The surface this antibody covers on its target, an Ig-like domain-containing protein, is mostly β-strand, with small side chains, accessible backbone and a few hydrophobic and acidic patches. All structures and binding effects here are computed estimates that await experimental confirmation.

Target sequence: MVWVEEHTGDGGVASGGAWDKLPTILTVACEGGGDVQVTMQSQGTEVAAFSVGCPAGTAGTGSVAMEAGIVRPGSFTITVDASSQNVRWSLTVTQPE

Starting antibody Fv: VH: QVQLVQSGAEVKKPGASVKVSCKASGYTFKYYFMNWMRQAPGQGLEWMGWILSYDDLTTYADKFQGRVTFTLDTSISTAYMELSRLRSDDTAVYYCARPPNGYNNGPLAYWGQGTLVTVSS VL: DVVMTQSPLSLPVTLGQPASISCRSSQSLSGSKGNASLHWYLQKPGQSPQLLIYLASNRFSGVPDRFSGSGSGTDFTLKISRVEAEDVGVYYCMQNFFQPATFGQGTKLEIK

Computed backbone of the complex, before any changes:
């Protein structure tokens, strides 16, 4: 339900339309050396935080699965803090049935 | 309290397949990355990959890609690992383990008792 | 793949004395803002591994306080302040910051 195909360096996304009756899976992939720190907020509450290592020659990935009800209805924000401006990353948020 | 109970030991011939089960109990099964490891006799531990308990999202270590399949039956809180085209160097104790939370890089807090798979002619 | 190198591979220790096990990774395991995804396990004879230390320095629930972990980047250490008979087994470090997750070769601790 959210897809950032590719971004370089620090970034983020804000989205609406989350449902509290479905689980939420947040996945970040990255490459280019270094790392990214990922945080997700739902209605001002941090619901996920993790780091992903970003190899120079391959993609690294990190994921978190959140039980239904953790992400509140409506909007959420995701912040990606990259260790350098050369880090490339992609992001997905899904709420599978 | 969390328990992971694995299926019993198996003896297989080269070229066969084996399917090991890992039944979870004592805690909420959902939203955990079930990891699989193996340990050859007298050797160290080797990570094989993981599967997300709620969704069939999987990752396999490259060494096993094409030979290993992870599946779930969430109705009975059970994870499965199937390894095909067995060789004698697949003889090992196979473990399931999971972290205490929903992160794929969490520590492996809970381990099954292990399943010995012996591959011999 | 990230190579995890433990030393020593064999560690005979006198009861009541301290022990120290080193683990070095071929790549930094430390994110810019978090603890390293480096974990320590003990496998006692005939048993499954058990978690001792997670994220380099945090003791898992029920682990005695004589166990401690430290380190960052590529260099990590597990220390036992006073070795007891129940500490016998093989100690593994593990990283899962990069895929595939990888383990050290193991350090066999024995009472001499």

Binder residues are marked VH or VL, and unmarked residues belong to the target. Numbering is sequential along each chain. Each mutant is compared with the working design, the best one so far.

Problem: Imagine the starting design with VH N104L/VL L29V. How would its affinity compare?

Solution: Predicted affinity is higher, and this becomes the working design. In CDR-H3, VH Leu104 keeps the asparagine's packing against Gly62 and Ser63 and its backbone pairing with Ser63. A side-chain hydrogen bond to Ser63 disappears, as does one from VL Gln99 to Thr61. Leucine may be cheaper to bury, but VL position 29 could also contribute, despite having no stable target contact before or after.

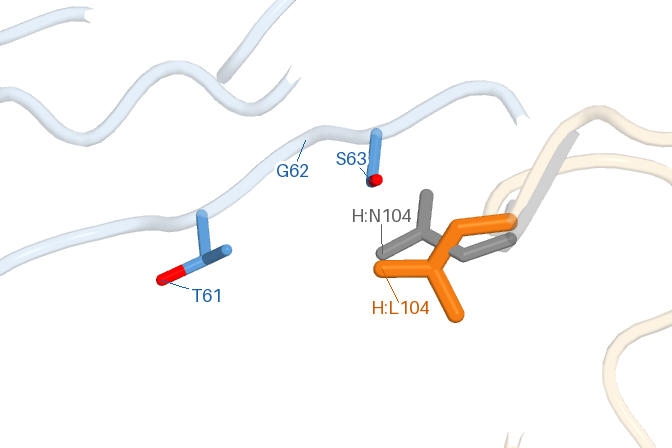
VH N104L, old side chain gray and new orange, beside the target's Thr61, Gly62 and Ser63 in blue. Only one of the repeated predictions is pictured each time, with dashes for its possible hydrogen bonds; a bond that most other predictions lack is treated as absent in the text.

Problem: Hypothetically, would VH D55N make binding worse or better?

Solution: Far worse, by prediction. VH Asp55 in CDR-H2 only grazes Pro96, yet the mutant cannot be placed reliably on the target. That slight contact does not explain the loss.

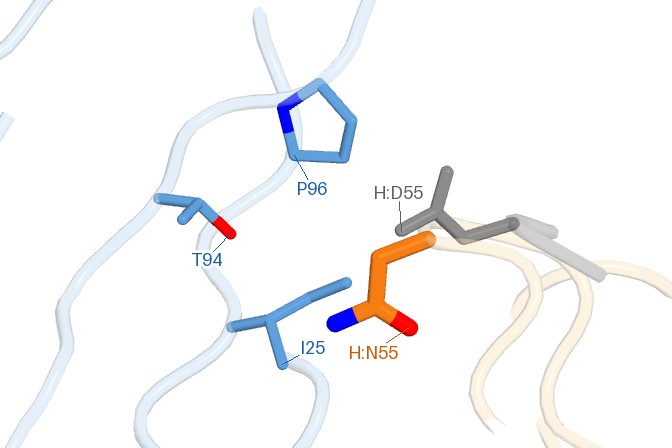
VH D55N overlaid on the earlier pose, near Ile25, Thr94 and Pro96.

Problem: Does the VL K33N/VL F97H mutant bind less or more avidly than the working design?

Solution: It is expected to bind less avidly. VL Asn33 trades a salt bridge with Asp81 for packing and a hydrogen bond with Gln37. In CDR-L3, VL His97 still meets Ser51 and Gly53 and adds a backbone bond to Gly53, but loses Val52. The new polar contacts may not repay those lost, though either change could be responsible.

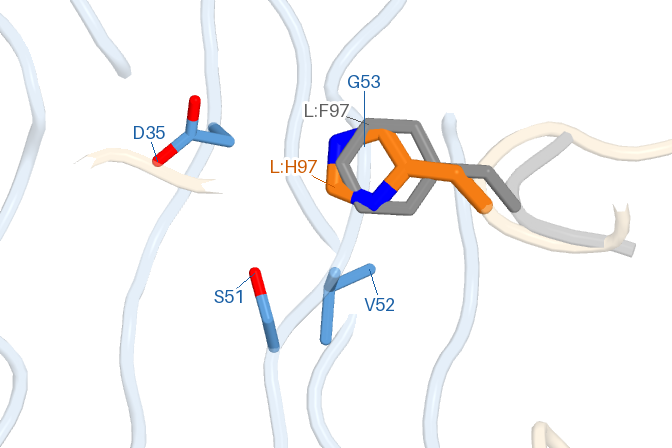
VL F97H with Asp35, Ser51, Val52 and Gly53.

Problem: Would VH L104N/VL S32K be a gain or a loss for binding?

Solution: A predicted loss. VH Asn104 recovers its extra hydrogen bond to Ser63. In CDR-L1, VL Lys32 keeps the backbone bond to Asp35 and reaches Ser83, but gives up serine's side-chain bond to Asp35. This fits a preference for leucine at VH 104 without isolating it.

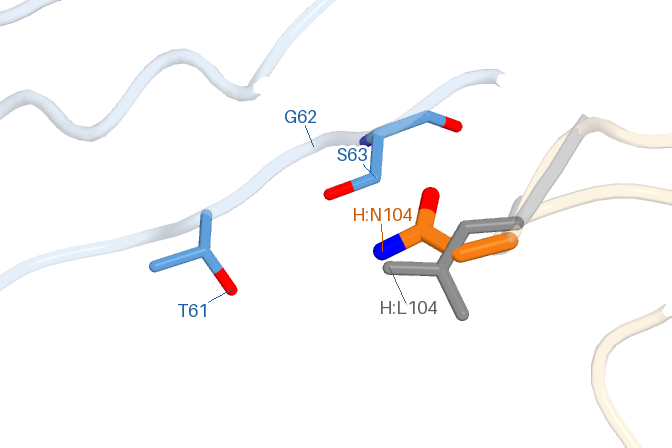
VH L104N with Thr61, Gly62 and Ser63.

Problem: Does VH F33S/VH N105L strengthen the binder's hold?

Solution: No, modelled binding gets much weaker, with no dependable placement. VH Phe33 rests on Ser63 in the working design, while VH Asn105 skims Ser51, Thr61 and Gly62. Removing the ring may leave a gap, or leucine may suit those polar surroundings poorly.

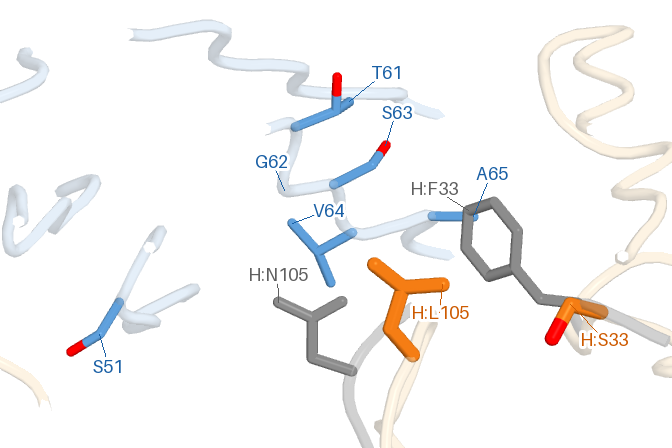
VH F33S/VH N105L overlaid on the earlier pose, near Ser51 and Thr61 through Ala65.

Problem: Picture the working design with only VL K33A. How would its affinity compare?

Solution: Computed affinity is roughly unchanged, and the lysine stays. Alanine gives up the salt bridge with Asp81 and just brushes Gln37. The bridge seems to add little, perhaps because pairing charges costs them favorable contact with water.

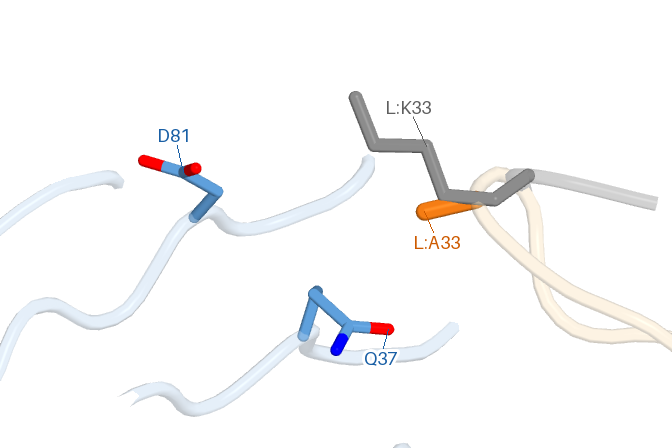
VL K33A with Gln37 and Asp81.

Problem: Would VH F29Y make this a worse or a better binder?

Solution: Better, in the prediction, so the change is kept. VH Phe29 in CDR-H1 has no lasting target contact, whereas tyrosine lies against Glu67. The backbone of neighboring VH Lys30 also gains a hydrogen bond to Glu67, suggesting that the more polar ring helps settle the loop against this acidic residue.

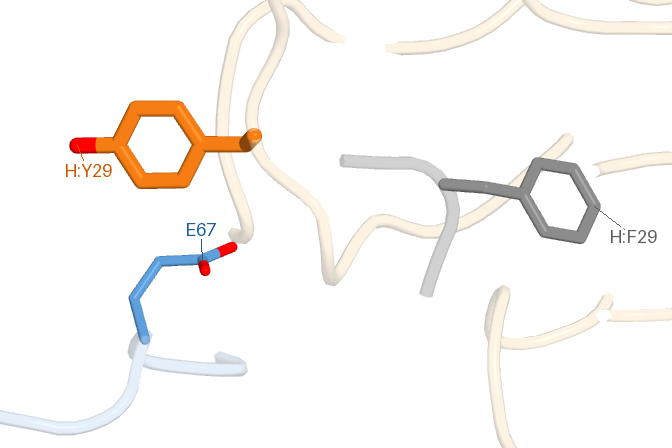
VH F29Y beside Glu67, with the old binder overlaid on the new pose.

Problem: Can you tell whether the VL K33L mutant binds less or more avidly?

Solution: Much less avidly, as modelled. VL Lys33 makes only glancing contact with Gln37 in the current working design, and leucine packs against it. The contacts do not explain so large a drop. Since alanine is tolerated in the earlier mutant, leucine's branched, greasy bulk is a likelier cause than the missing charge.

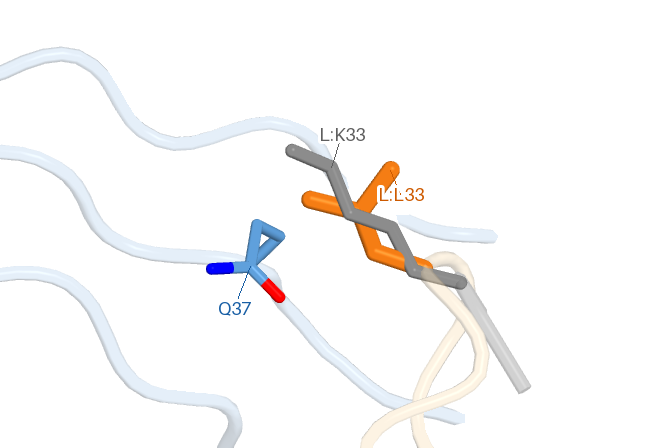
VL K33L beside Gln37.

Problem: Is VH G102P a gain or a loss for binding?

Solution: A large computed loss, leaving the bound arrangement uncertain. VH Gly102 pairs backbone to backbone with Ala65. Proline lacks an amide hydrogen and restricts backbone angles, either of which could disrupt pairing with the target strand.

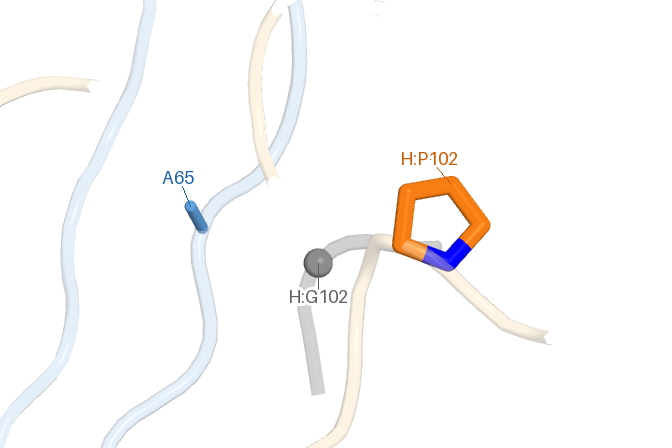
VH G102P beside Ala65.

Problem: Does VH Y103P/VH L104T tighten the grip on the target?

Solution: No, predicted binding is far weaker, and no trustworthy complex emerges. VH Tyr103 normally hydrogen-bonds to the Ala49 backbone and covers Phe50 and Val64, while VH Leu104 lies along Gly62 and Ser63. Together the changes remove much nonpolar surface and may distort CDR-H3.

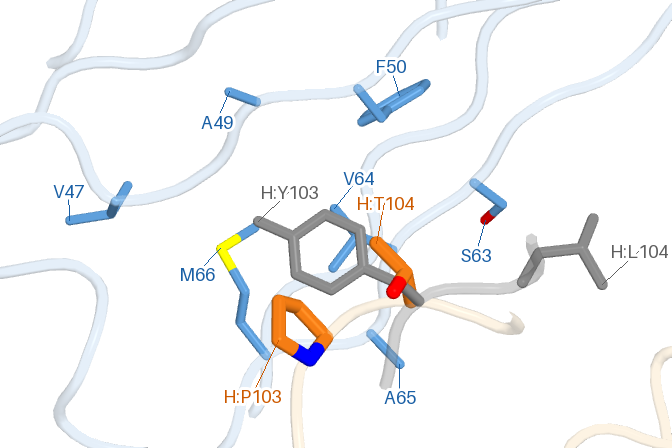
VH Y103P/VH L104T overlaid on the earlier pose, near Ala49, Phe50, Ser63 and Val64.

Problem: Suppose the only change is VH K30E. How does affinity compare?

Solution: It is predicted to be comparable, so the working design stands. Glutamate puts a like charge near Glu67, but the backbone hydrogen bond to that residue survives. The backbone appears to matter more here than the charge.

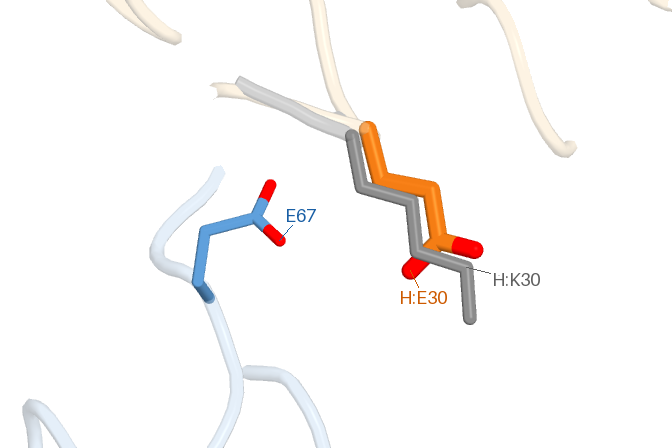
VH K30E beside Glu67.

Problem: Would binding be worse or better with VH Y103T/VL S32K?

Solution: Much worse, as computed, with no convincing placement. Threonine is probably too short to replace VH Tyr103 against Ala49, Phe50 and Val64. The VL change also removes the serine hydroxyl that bonds to Asp35, so the blame cannot be assigned to one position.

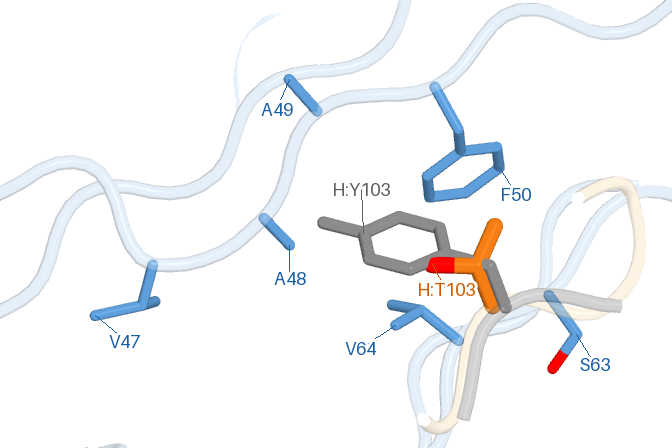
VH Y103T with Val47 through Phe50, Ser63 and Val64.

Problem: Does the VH Y31A mutant bind less or more avidly?

Solution: More avidly, by prediction, and it becomes the working design. VH Tyr31 contacts Pro23 and Glu67, with a backbone bond to the latter, while alanine instead nestles against Ala65, Met66 and Glu67. VH Tyr29 now reaches Ile70, although VH Tyr54 leaves Pro96. The smaller side chain probably lets CDR-H1 sit closer.

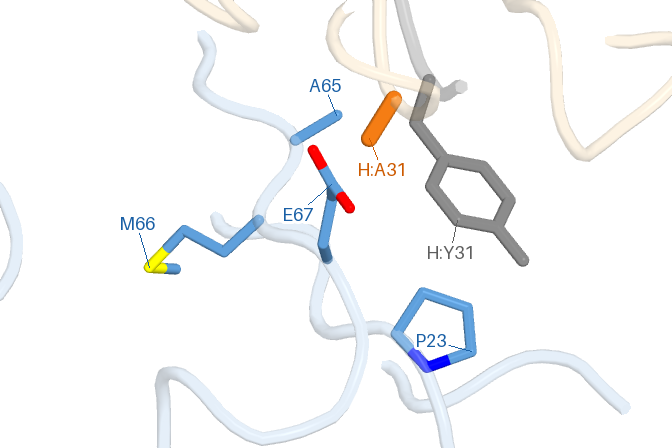
VH Y31A with Pro23, Ala65, Met66 and Glu67.

Problem: Would VH Y54L/VL S32R bring a gain or a loss?

Solution: A predicted gain, and both changes are carried forward. VH Leu54 keeps tyrosine's contact with Pro23 and adds hydrophobic Ile25. VL Arg32 retains the backbone bond to Asp35 and replaces serine's side-chain bond with salt bridges to Asp35 and Asp81. It also bonds to the Asp81 backbone and leans on Asp35 and Ser83. Arginine's broad charged tip seems suited to this acidic pair, though either change may drive the gain.

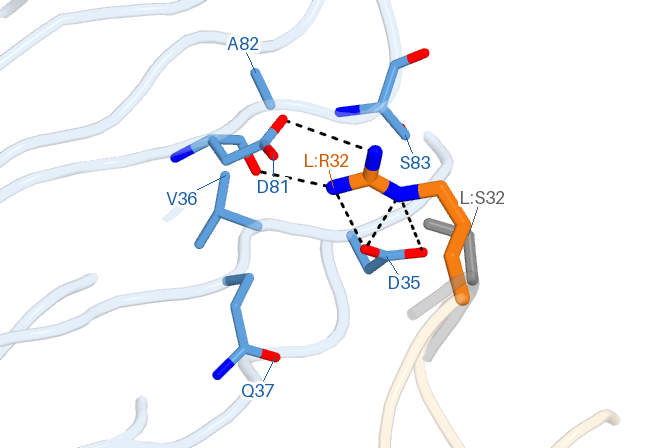
VL S32R with Asp35 through Gln37 and Asp81 through Ser83.

Problem: Does VH L54N/VL F97Y strengthen binding?

Solution: No, it is expected to be far weaker, and the mutant's position on the target is unresolved. Asparagine is a polar replacement for the leucine against Pro23 and Ile25. Tyrosine adds a hydroxyl where VL Phe97 meets Ser51, Val52 and Gly53, possibly crowding the strand. Either could do the damage.

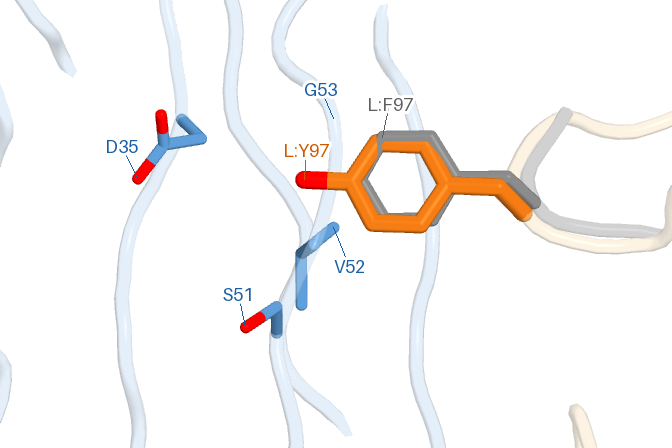
VL F97Y overlaid on the earlier pose, near Asp35, Ser51, Val52 and Gly53.

The best design of the series carries VH F29Y/Y31A/Y54L/N104L and VL L29V/S32R, and is predicted to bind far better than the start, with a confidently modelled interface.

Final sequence: VH: QVQLVQSGAEVKKPGASVKVSCKASGYTYKAYFMNWMRQAPGQGLEWMGWILSLDDLTTYADKFQGRVTFTLDTSISTAYMELSRLRSDDTAVYYCARPPNGYLNGPLAYWGQGTLVTVSS VL: DVVMTQSPLSLPVTLGQPASISCRSSQSVSGRKGNASLHWYLQKPGQSPQLLIYLASNRFSGVPDRFSGSGSGTDFTLKISRVEAEDVGVYYCMQNFFQPATFGQGTKLEIK

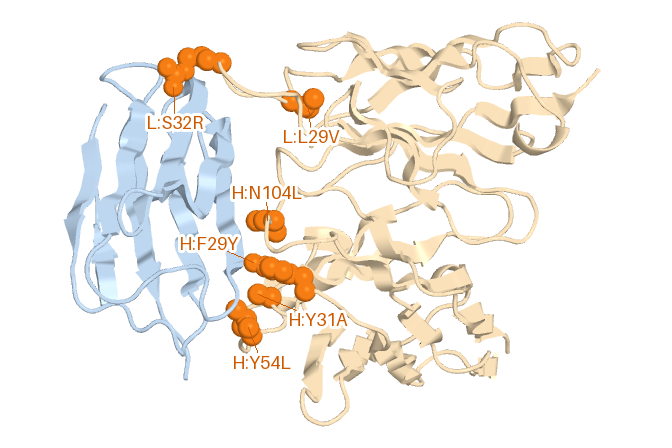
The final complex, target pale blue and binder pale orange, with side chains that differ from the start as orange spheres.

For this target, the predictions favor a CDR-H3 that pairs with the backbone of Ser63 and Ala65, using flexible VH Gly102 and nonpolar VH Leu104, with aromatic VH Tyr103 over Phe50 and Val64. Near Glu67, they favor tyrosine at VH 29 and a small residue at VH 31. The best model also has leucines at VH 52 and 54 against Ile25, phenylalanines at VH 33, VL 97 and VL 98 over the strands, and VL Arg32 bridging Asp35 and Asp81, although none of these is tested alone.

The predictions argue against proline in the pairing stretch of CDR-H3, leucine at VL 33 and asparagine in place of VH Asp55. With less certainty, because the changes come in pairs, they also discourage shrinking VH Phe33 or VH Tyr103, putting lysine at VL 32, and making VH Leu54 or VL Phe97 more polar.